# Mutations in a minibinder against an MmcQ/YjbR family protein

The starting design is a helical minibinder of 87 residues that has no reliable modelled placement on its target, an MmcQ/YjbR family DNA-binding protein from Actinomycetes. All structures and binding effects here are computed, not measured.

Target sequence: MTPEQVREFALAMPEAVEQETWGHPTFRVRDRIFASTSADGVVAIIRASKEDQAELMAADPETYDPADYFGRYGWVRAQLASADPDEIRELVVEGWRRAAPKRLVARYDGTPARTPGR

Starting binder sequence: QLEELFRNGTLAWAASGVLAELEASGGAEEVFDRLEEIVEDEEEAEELAAFLELVLEDAEDSEEERRRARRYRRALRRFRRRLRRRR

This is the structural model for those sequences.
């Protein structure tokens, strides 16, 4: 898959914006980064959980790794050359959920915001 | 090392390098003092520091990790303040 596909997946998320940082794309919701791609387009780094990271690495250790010191913080590095686009799409959605306000996540999931819990 | 942070890397790669130096060092202030010496672009350094603060919010596994993250975040806030003074 390509870094352009990662960009398409990220920008499909509500209130997602692209901001170039350190010469490469970062994807943010309310200023919180949930995904990025490297300048050479080889890898993506996505906000995840330790549980998701462990599952991905066990299933596809060629593609996924903890990116050294990021591993203790739940972020995952994906090699785009071997990555499955459908799997990366799901990771990007989950990264966005972790970064976005709860009310925005609830609206995306099709669950109406509870009155008065907007 | 720290000088390599500002090569053709990603923001996340640079942040990982800083975290490595923090864990290898005896003190967080020493790491940021050295980083300040090599900073040429204060906006990039500010973005790196802001990202590191975001990553450290996710350090919730143990009381020791939370305590360490608080120390790093204090040093990060001082570093960011010093960057603003250089402007």
């Amino acid at each position: 898959m390509t870094p352009e596909q990662v960009r398409e997946f990220a920008l499909a998320m509500p209130e997602a914006v692209e901001q170039e940082t350190w010469g490469h794309p970062t994807f943010r919701v309310r200023d919180r980064i949930f995904a990025s791609t490297s300048a050479d387009g080889v890898v993506a780094i996505i906000r995840a959980s330790k549980e998701d990271q462990a599952e991905l690495m066990a299933a596809d250790p060629e593609t996924y790794d903890p990116a050294d010191y990021f591993g203790r913080y739940g972020w995952v590095r994906a090699q785009l050359a071997s990555a499955d686009p459908d799997e990366i799409r799901e990771l990007v959605v989950e990264g966005w959920r972790r970064a976005a306000p709860k009310r925005l996540v609830a609206r995306y999931d099709g669950t109406p915001a509870r009155t008065p819990g907007r | 090392q720290l000088e390599e942070l500002f090569r053709n890397g990603t923001l996340a790669w640079a942040a990982s390098g800083v975290l490595a130096e923090l864990e290898a060092s005896g003190g967080a202030e020493e790491v940021f003092d050295r980083l300040e010496e090599i900073v040429e672009d204060e906006e990039e350094a500010e973005e790196l520091a802001a990202f590191l603060e975001l990553v450290l919010e996710d350090a919730e596994d143990s009381e020791e990790e939370r305590r360490r993250a608080r120390r790093y975040r204090r040093a990060l806030r001082r570093f960011r303040r010093r960057l603003r003074r250089r402007r």

Each variant is made from, and compared with, the working design, meaning the best design up to that point. Residues belong to the binder unless they are marked as the target's.

## 1. L11Q/E23I

Predicted affinity is lower for L11Q/E23I than for the starting design. Both mutations lie in helix 2, where a leucine becomes polar and a glutamate becomes hydrophobic. Neither design can be placed reliably on the target, so contacts cannot explain the difference. The starting design remains the working design.

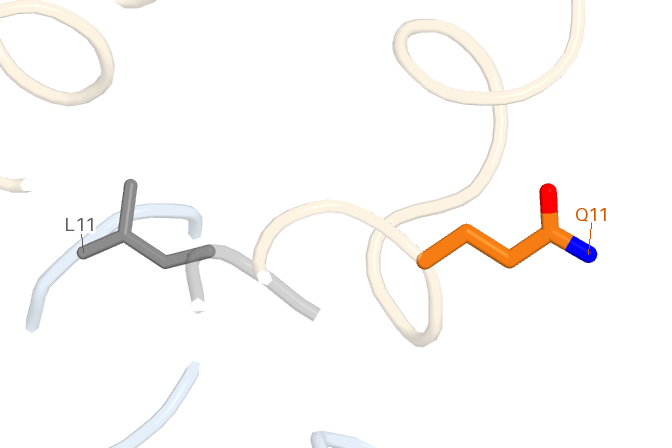
L11Q with the old binder laid onto the new pose, the old side chain gray and the new one orange; target residues, otherwise blue, are too distant to be drawn. Dashes in these pictures mark polar contacts in a single prediction; a bond that most other predictions lack is treated as absent in the text.

## 2. L48E/F51S

L48E/F51S is predicted to weaken binding and is not kept. Two large hydrophobic side chains in helix 4 give way to an acid and a small hydroxyl group. This may leave less nonpolar surface to bury, although the binder's placement is uncertain both before and after.

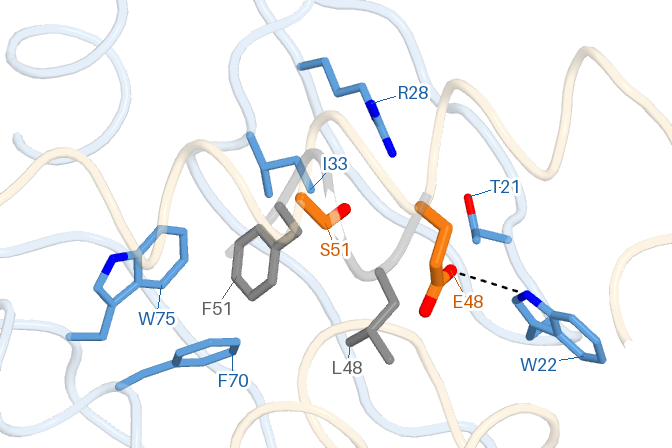
L48E and F51S with target T21, W22, R28, I33, F70 and W75.

## 3. E23D/R68K

With E23D/R68K, predicted affinity rises sharply, and the variant becomes the working design. The binder now takes a well-defined position. In helix 2, D23 hydrogen-bonds to target Y69, rests against it and forms a salt bridge with target R72. Aspartate is one methylene shorter than glutamate, which may suit the spacing of this pair. K68, in helix 5, lies near the like charge of target R72. The contacts point to D23 as the likelier contributor, but neither mutation is tested alone.

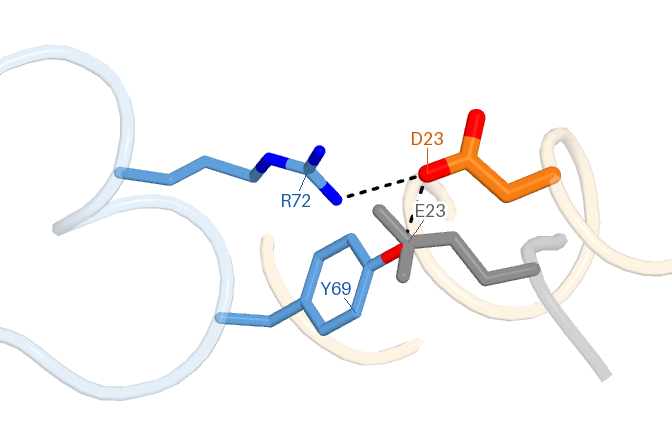
E23D with target Y69 and R72.

## 4. L5V/A12G

L5V/A12G is computed to be favorable, and both mutations are carried forward. Position 5, in helix 1, only grazes target W22 as either leucine or valine. In helix 2, A12 lies against target F70, whereas G12 makes only marginal contact with target D68 and F70. Since packing is lost, the contacts do not account for the gain.

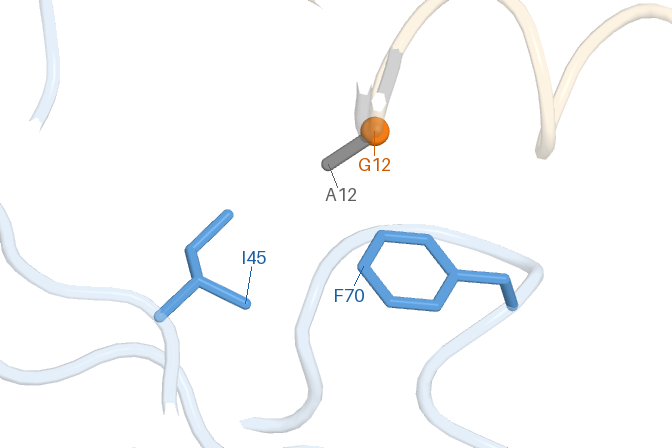
A12G with target I45 and F70.

## 5. G12A/W13T

G12A/W13T is predicted to strengthen binding and becomes the working design. Restoring alanine returns a methyl group to target F70 and may steady helix 2, since alanine favors a helix more than glycine does. Position 13 only brushes target D68, before and after. Elsewhere, D23 regains its salt bridge with target R72, which the previous model lacks. The benefit cannot be divided between the two mutations.

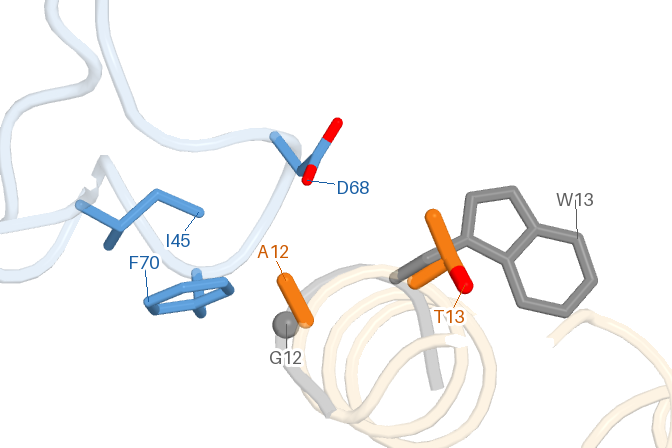
G12A and W13T with target I45, D68 and F70.

## 6. L11V/T13K

Predicted affinity falls steeply with L11V/T13K, so the working design is unchanged. L11, in helix 2, leans on target W22, while T13 hardly reaches target D68. The variant has no dependable placement. Valine may be too short to meet the tryptophan ring and is a poorer helix former, though the lysine could also contribute.

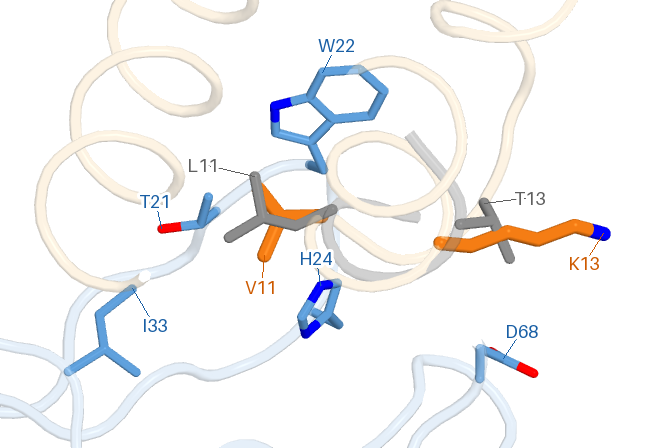
L11V and T13K with target T21, W22, H24, I33 and D68.

## 7. A12F/S16D

The A12F/S16D variant is expected to be a weaker binder and is set aside. Where A12 meets only target F70, F12 also reaches target H24, S36, I45 and W75. One turn along helix 2, S16 hydrogen-bonds to the backbone of target Y69 and F70. D16 keeps only the first of these bonds and presses against target D68, another acid.

Elsewhere, T10 gains contact with target H24 and D58 with target Y73, but F51 loses its packing against target F70. Charge repulsion, the lost hydrogen bond or crowding by the new ring may outweigh the added contacts.

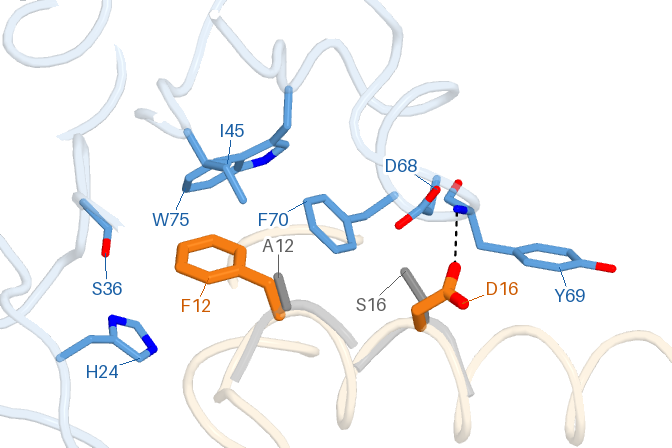
A12F and S16D with target H24, S36, I45, D68, Y69, F70 and W75.

## 8. A20L/L54K

A20L/L54K is computed to be highly unfavorable and is dropped. In the working design, A20 of helix 2 sits against target Y69, and L54 of helix 4 nestles among target R32, I33, R47 and W75. The variant cannot be positioned with confidence. Lysine at 54 would bring a positive charge into a partly hydrophobic site flanked by arginines, a plausible cause, although the effect of L20 is not separated.

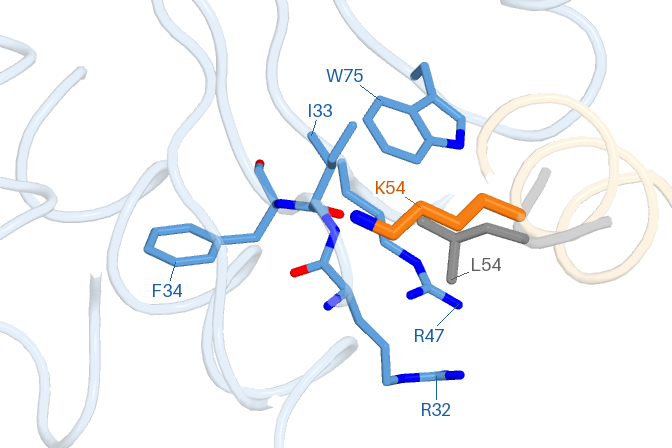
L54K, with the variant laid onto the earlier design's pose, beside target R32, I33, F34, R47 and W75.

## 9. L11Y/E57W

For L11Y/E57W, predicted affinity is much lower, and the working design stands. Beforehand, L11 contacts target W22, and E57 of helix 4 forms salt bridges with target R32 and R47. Afterwards, no clear binding mode emerges. Tryptophan cannot replace those charge pairs, and tyrosine may fit poorly in the space leucine occupies. Either could account for the loss.

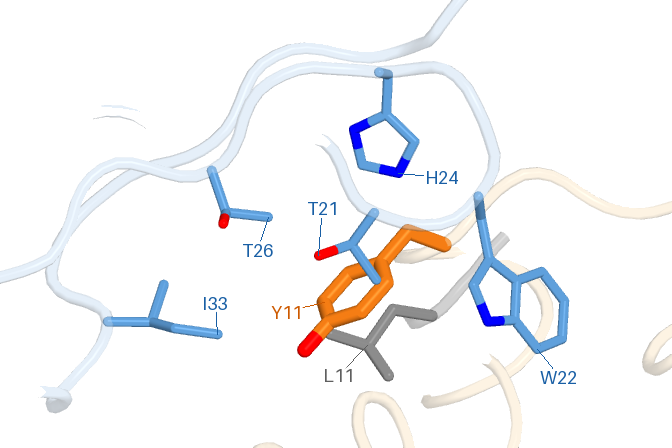
L11Y with target T21, W22, H24, T26 and I33.

## 10. L11E/F51S

L11E/F51S is predicted to weaken binding greatly and is not retained. The mutations remove hydrophobic side chains from both helix 2 and helix 4: L11 beside target W22, and F51 against target I33, F70 and W75. The modelled complex becomes uncertain. An acid and a small polar residue are probably poor partners for these largely nonpolar surfaces.

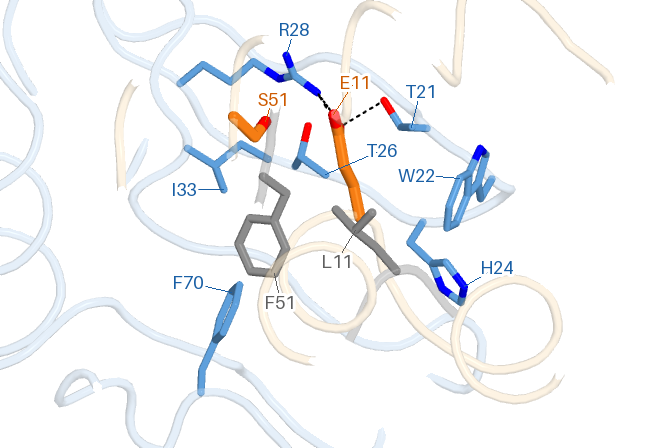
L11E and F51S with target T21, W22, H24, T26, R28, I33 and F70.

## 11. A14I/D58H

With A14I/D58H, predicted affinity falls far below that of the working design, which is kept. A14, in helix 2, lies against target W22, and D58, in helix 4, pairs with target R47 and R98. The variant lacks a trustworthy pose. A mostly neutral histidine would give up those salt bridges, and the branched isoleucine may crowd the tryptophan.

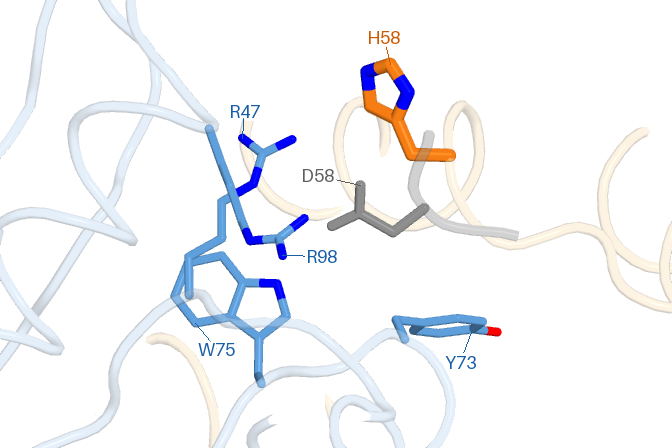
D58H with target R47, Y73, W75 and R98.

## 12. D23E/L56M

D23E/L56M is expected to give a much weaker binder and is not carried forward. E23 still touches target Y69 and forms the salt bridge with target R72, but lacks the hydrogen bond that D23 makes to the tyrosine. In helix 4, M56 only skims target Y73, against which L56 packs.

S16 also loses its packing against target Y69 and its hydrogen bonds to the backbone of target Y69 and F70, while T10 and A15 gain contacts with target H24 and F70, respectively. The longer acid may displace helix 2, which would agree with variant 3, though both comparisons include a second mutation.

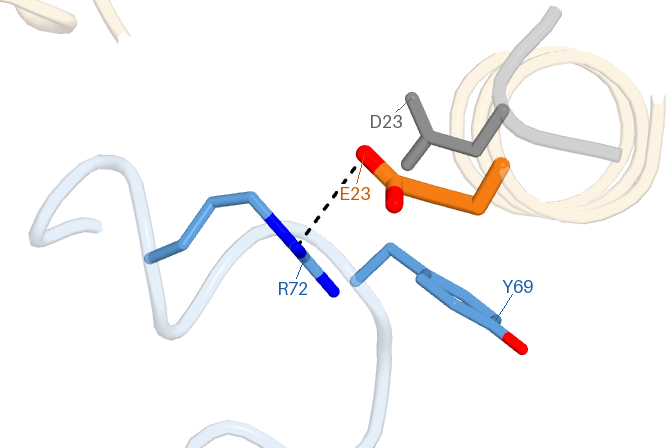
D23E with target Y69 and R72.

## 13. E47R/L54R

Predicted affinity is far lower with E47R/L54R, and neither helix 4 mutation is kept. E47 hydrogen-bonds to target Q19, rests on target T21 and pairs with target R28, while L54 fills the site bordered by target R32 and R47. With arginine at both positions, the binder has no settled placement. Repulsion from the target's arginines is a likely reason, along with lost leucine packing.

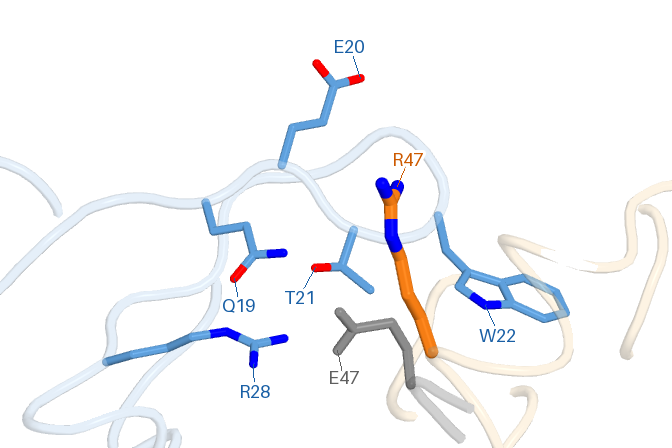
E47R with target Q19, E20, T21, W22 and R28.

## 14. S16D/F51A

S16D/F51A is computed to be strongly unfavorable, leaving the working design as it is. S16 bonds to the backbone of target Y69 and F70, and F51 covers target I33, F70 and W75. The variant's own contacts cannot be assigned reliably. Alanine would leave much of that hydrophobic patch bare, and aspartate may again be repelled by target D68, as suggested for variant 7.

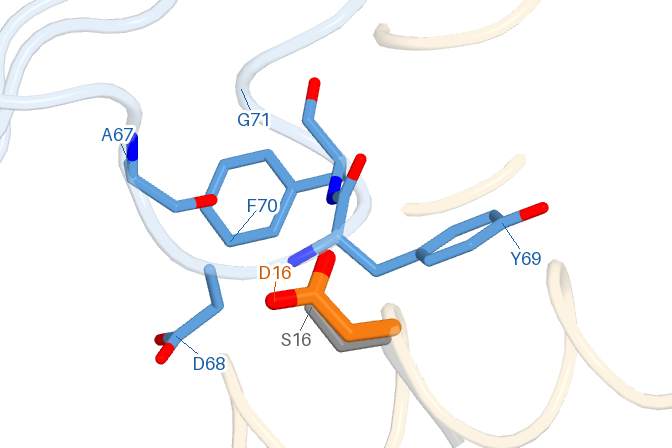
S16D, with the variant laid onto the earlier design's pose, beside target A67, D68, Y69, F70 and G71.

## 15. L56K/D58E

L56K/D58E is predicted to weaken binding severely and is discarded. In the working design, L56 lies against target Y73 and D58 bridges target R47 and R98, but the variant's position is unresolved. Lysine may pack less well against the tyrosine. Glutamate preserves the charge at 58, yet its extra length may misalign the salt bridges.

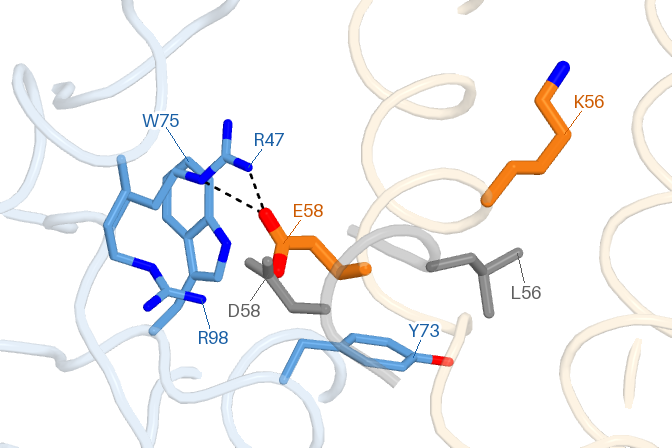
L56K and D58E with target R47, Y73, W75 and R98.

## 16. A20R/E47D

A20R/E47D leaves predicted affinity essentially unchanged, and the working design is retained. R20 keeps the contact with target Y69 and adds a salt bridge to target D68, which S16 now also touches and hydrogen-bonds to. The shorter D47 stays against target T21 but loses the hydrogen bond to target Q19 and the salt bridge with target R28. Gains on helix 2 may offset losses on helix 4.

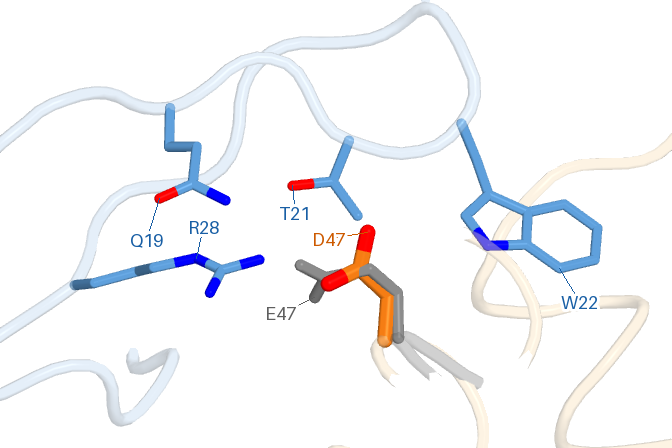
E47D with target Q19, T21, W22 and R28.

## The final design and what the target favors

The best design overall is variant 5, with a predicted affinity far higher than that of the start and a confidently modelled interface. It carries L5V/W13T/E23D/R68K, position 12 having returned to alanine.

Final binder sequence: QLEEVFRNGTLATAASGVLAELDASGGAEEVFDRLEEIVEDEEEAEELAAFLELVLEDAEDSEEERRKARRYRRALRRFRRRLRRRR

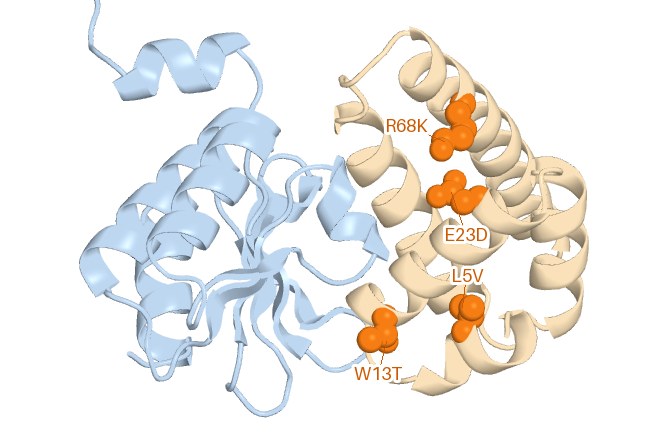
The whole final complex, with the target pale blue, the binder pale orange and the side chains that differ from the start as orange spheres.

The predictions favor a hydrophobic center presented mainly by helices 2 and 4. F6, L11, A14, E44 and L48 gather around target W22, with E44 adding a backbone hydrogen bond. F51, L54 and V55 together cover target I33, F70 and W75, and L56 and A59 meet target Y73. A12 and L19 add packing against target F70. Because mutations come in pairs, preferences at single positions are inferences, but leucine at 11, 54 and 56, phenylalanine at 51 and small residues at 12 and 14 appear to suit these surfaces.

Along the target loop bearing Y69 and F70 and the neighboring helical turn, the models favor short polar side chains: serine at 16 for hydrogen bonds to the target backbone, and aspartate at 23 for target Y69 and R72. Position 20 appears to have room for arginine. Along the target's basic rim they favor acids, with E47 facing target R28, E57 facing target R32 and R47, D58 facing target R47 and R98, and the unvaried D61 facing target K50.

The predictions argue against positive charge at 47, 54 or 56, an acid at 16, and small or polar replacements for L11 and F51. They also advise caution in exchanging aspartate and glutamate, since keeping a charge does not guarantee keeping its contacts.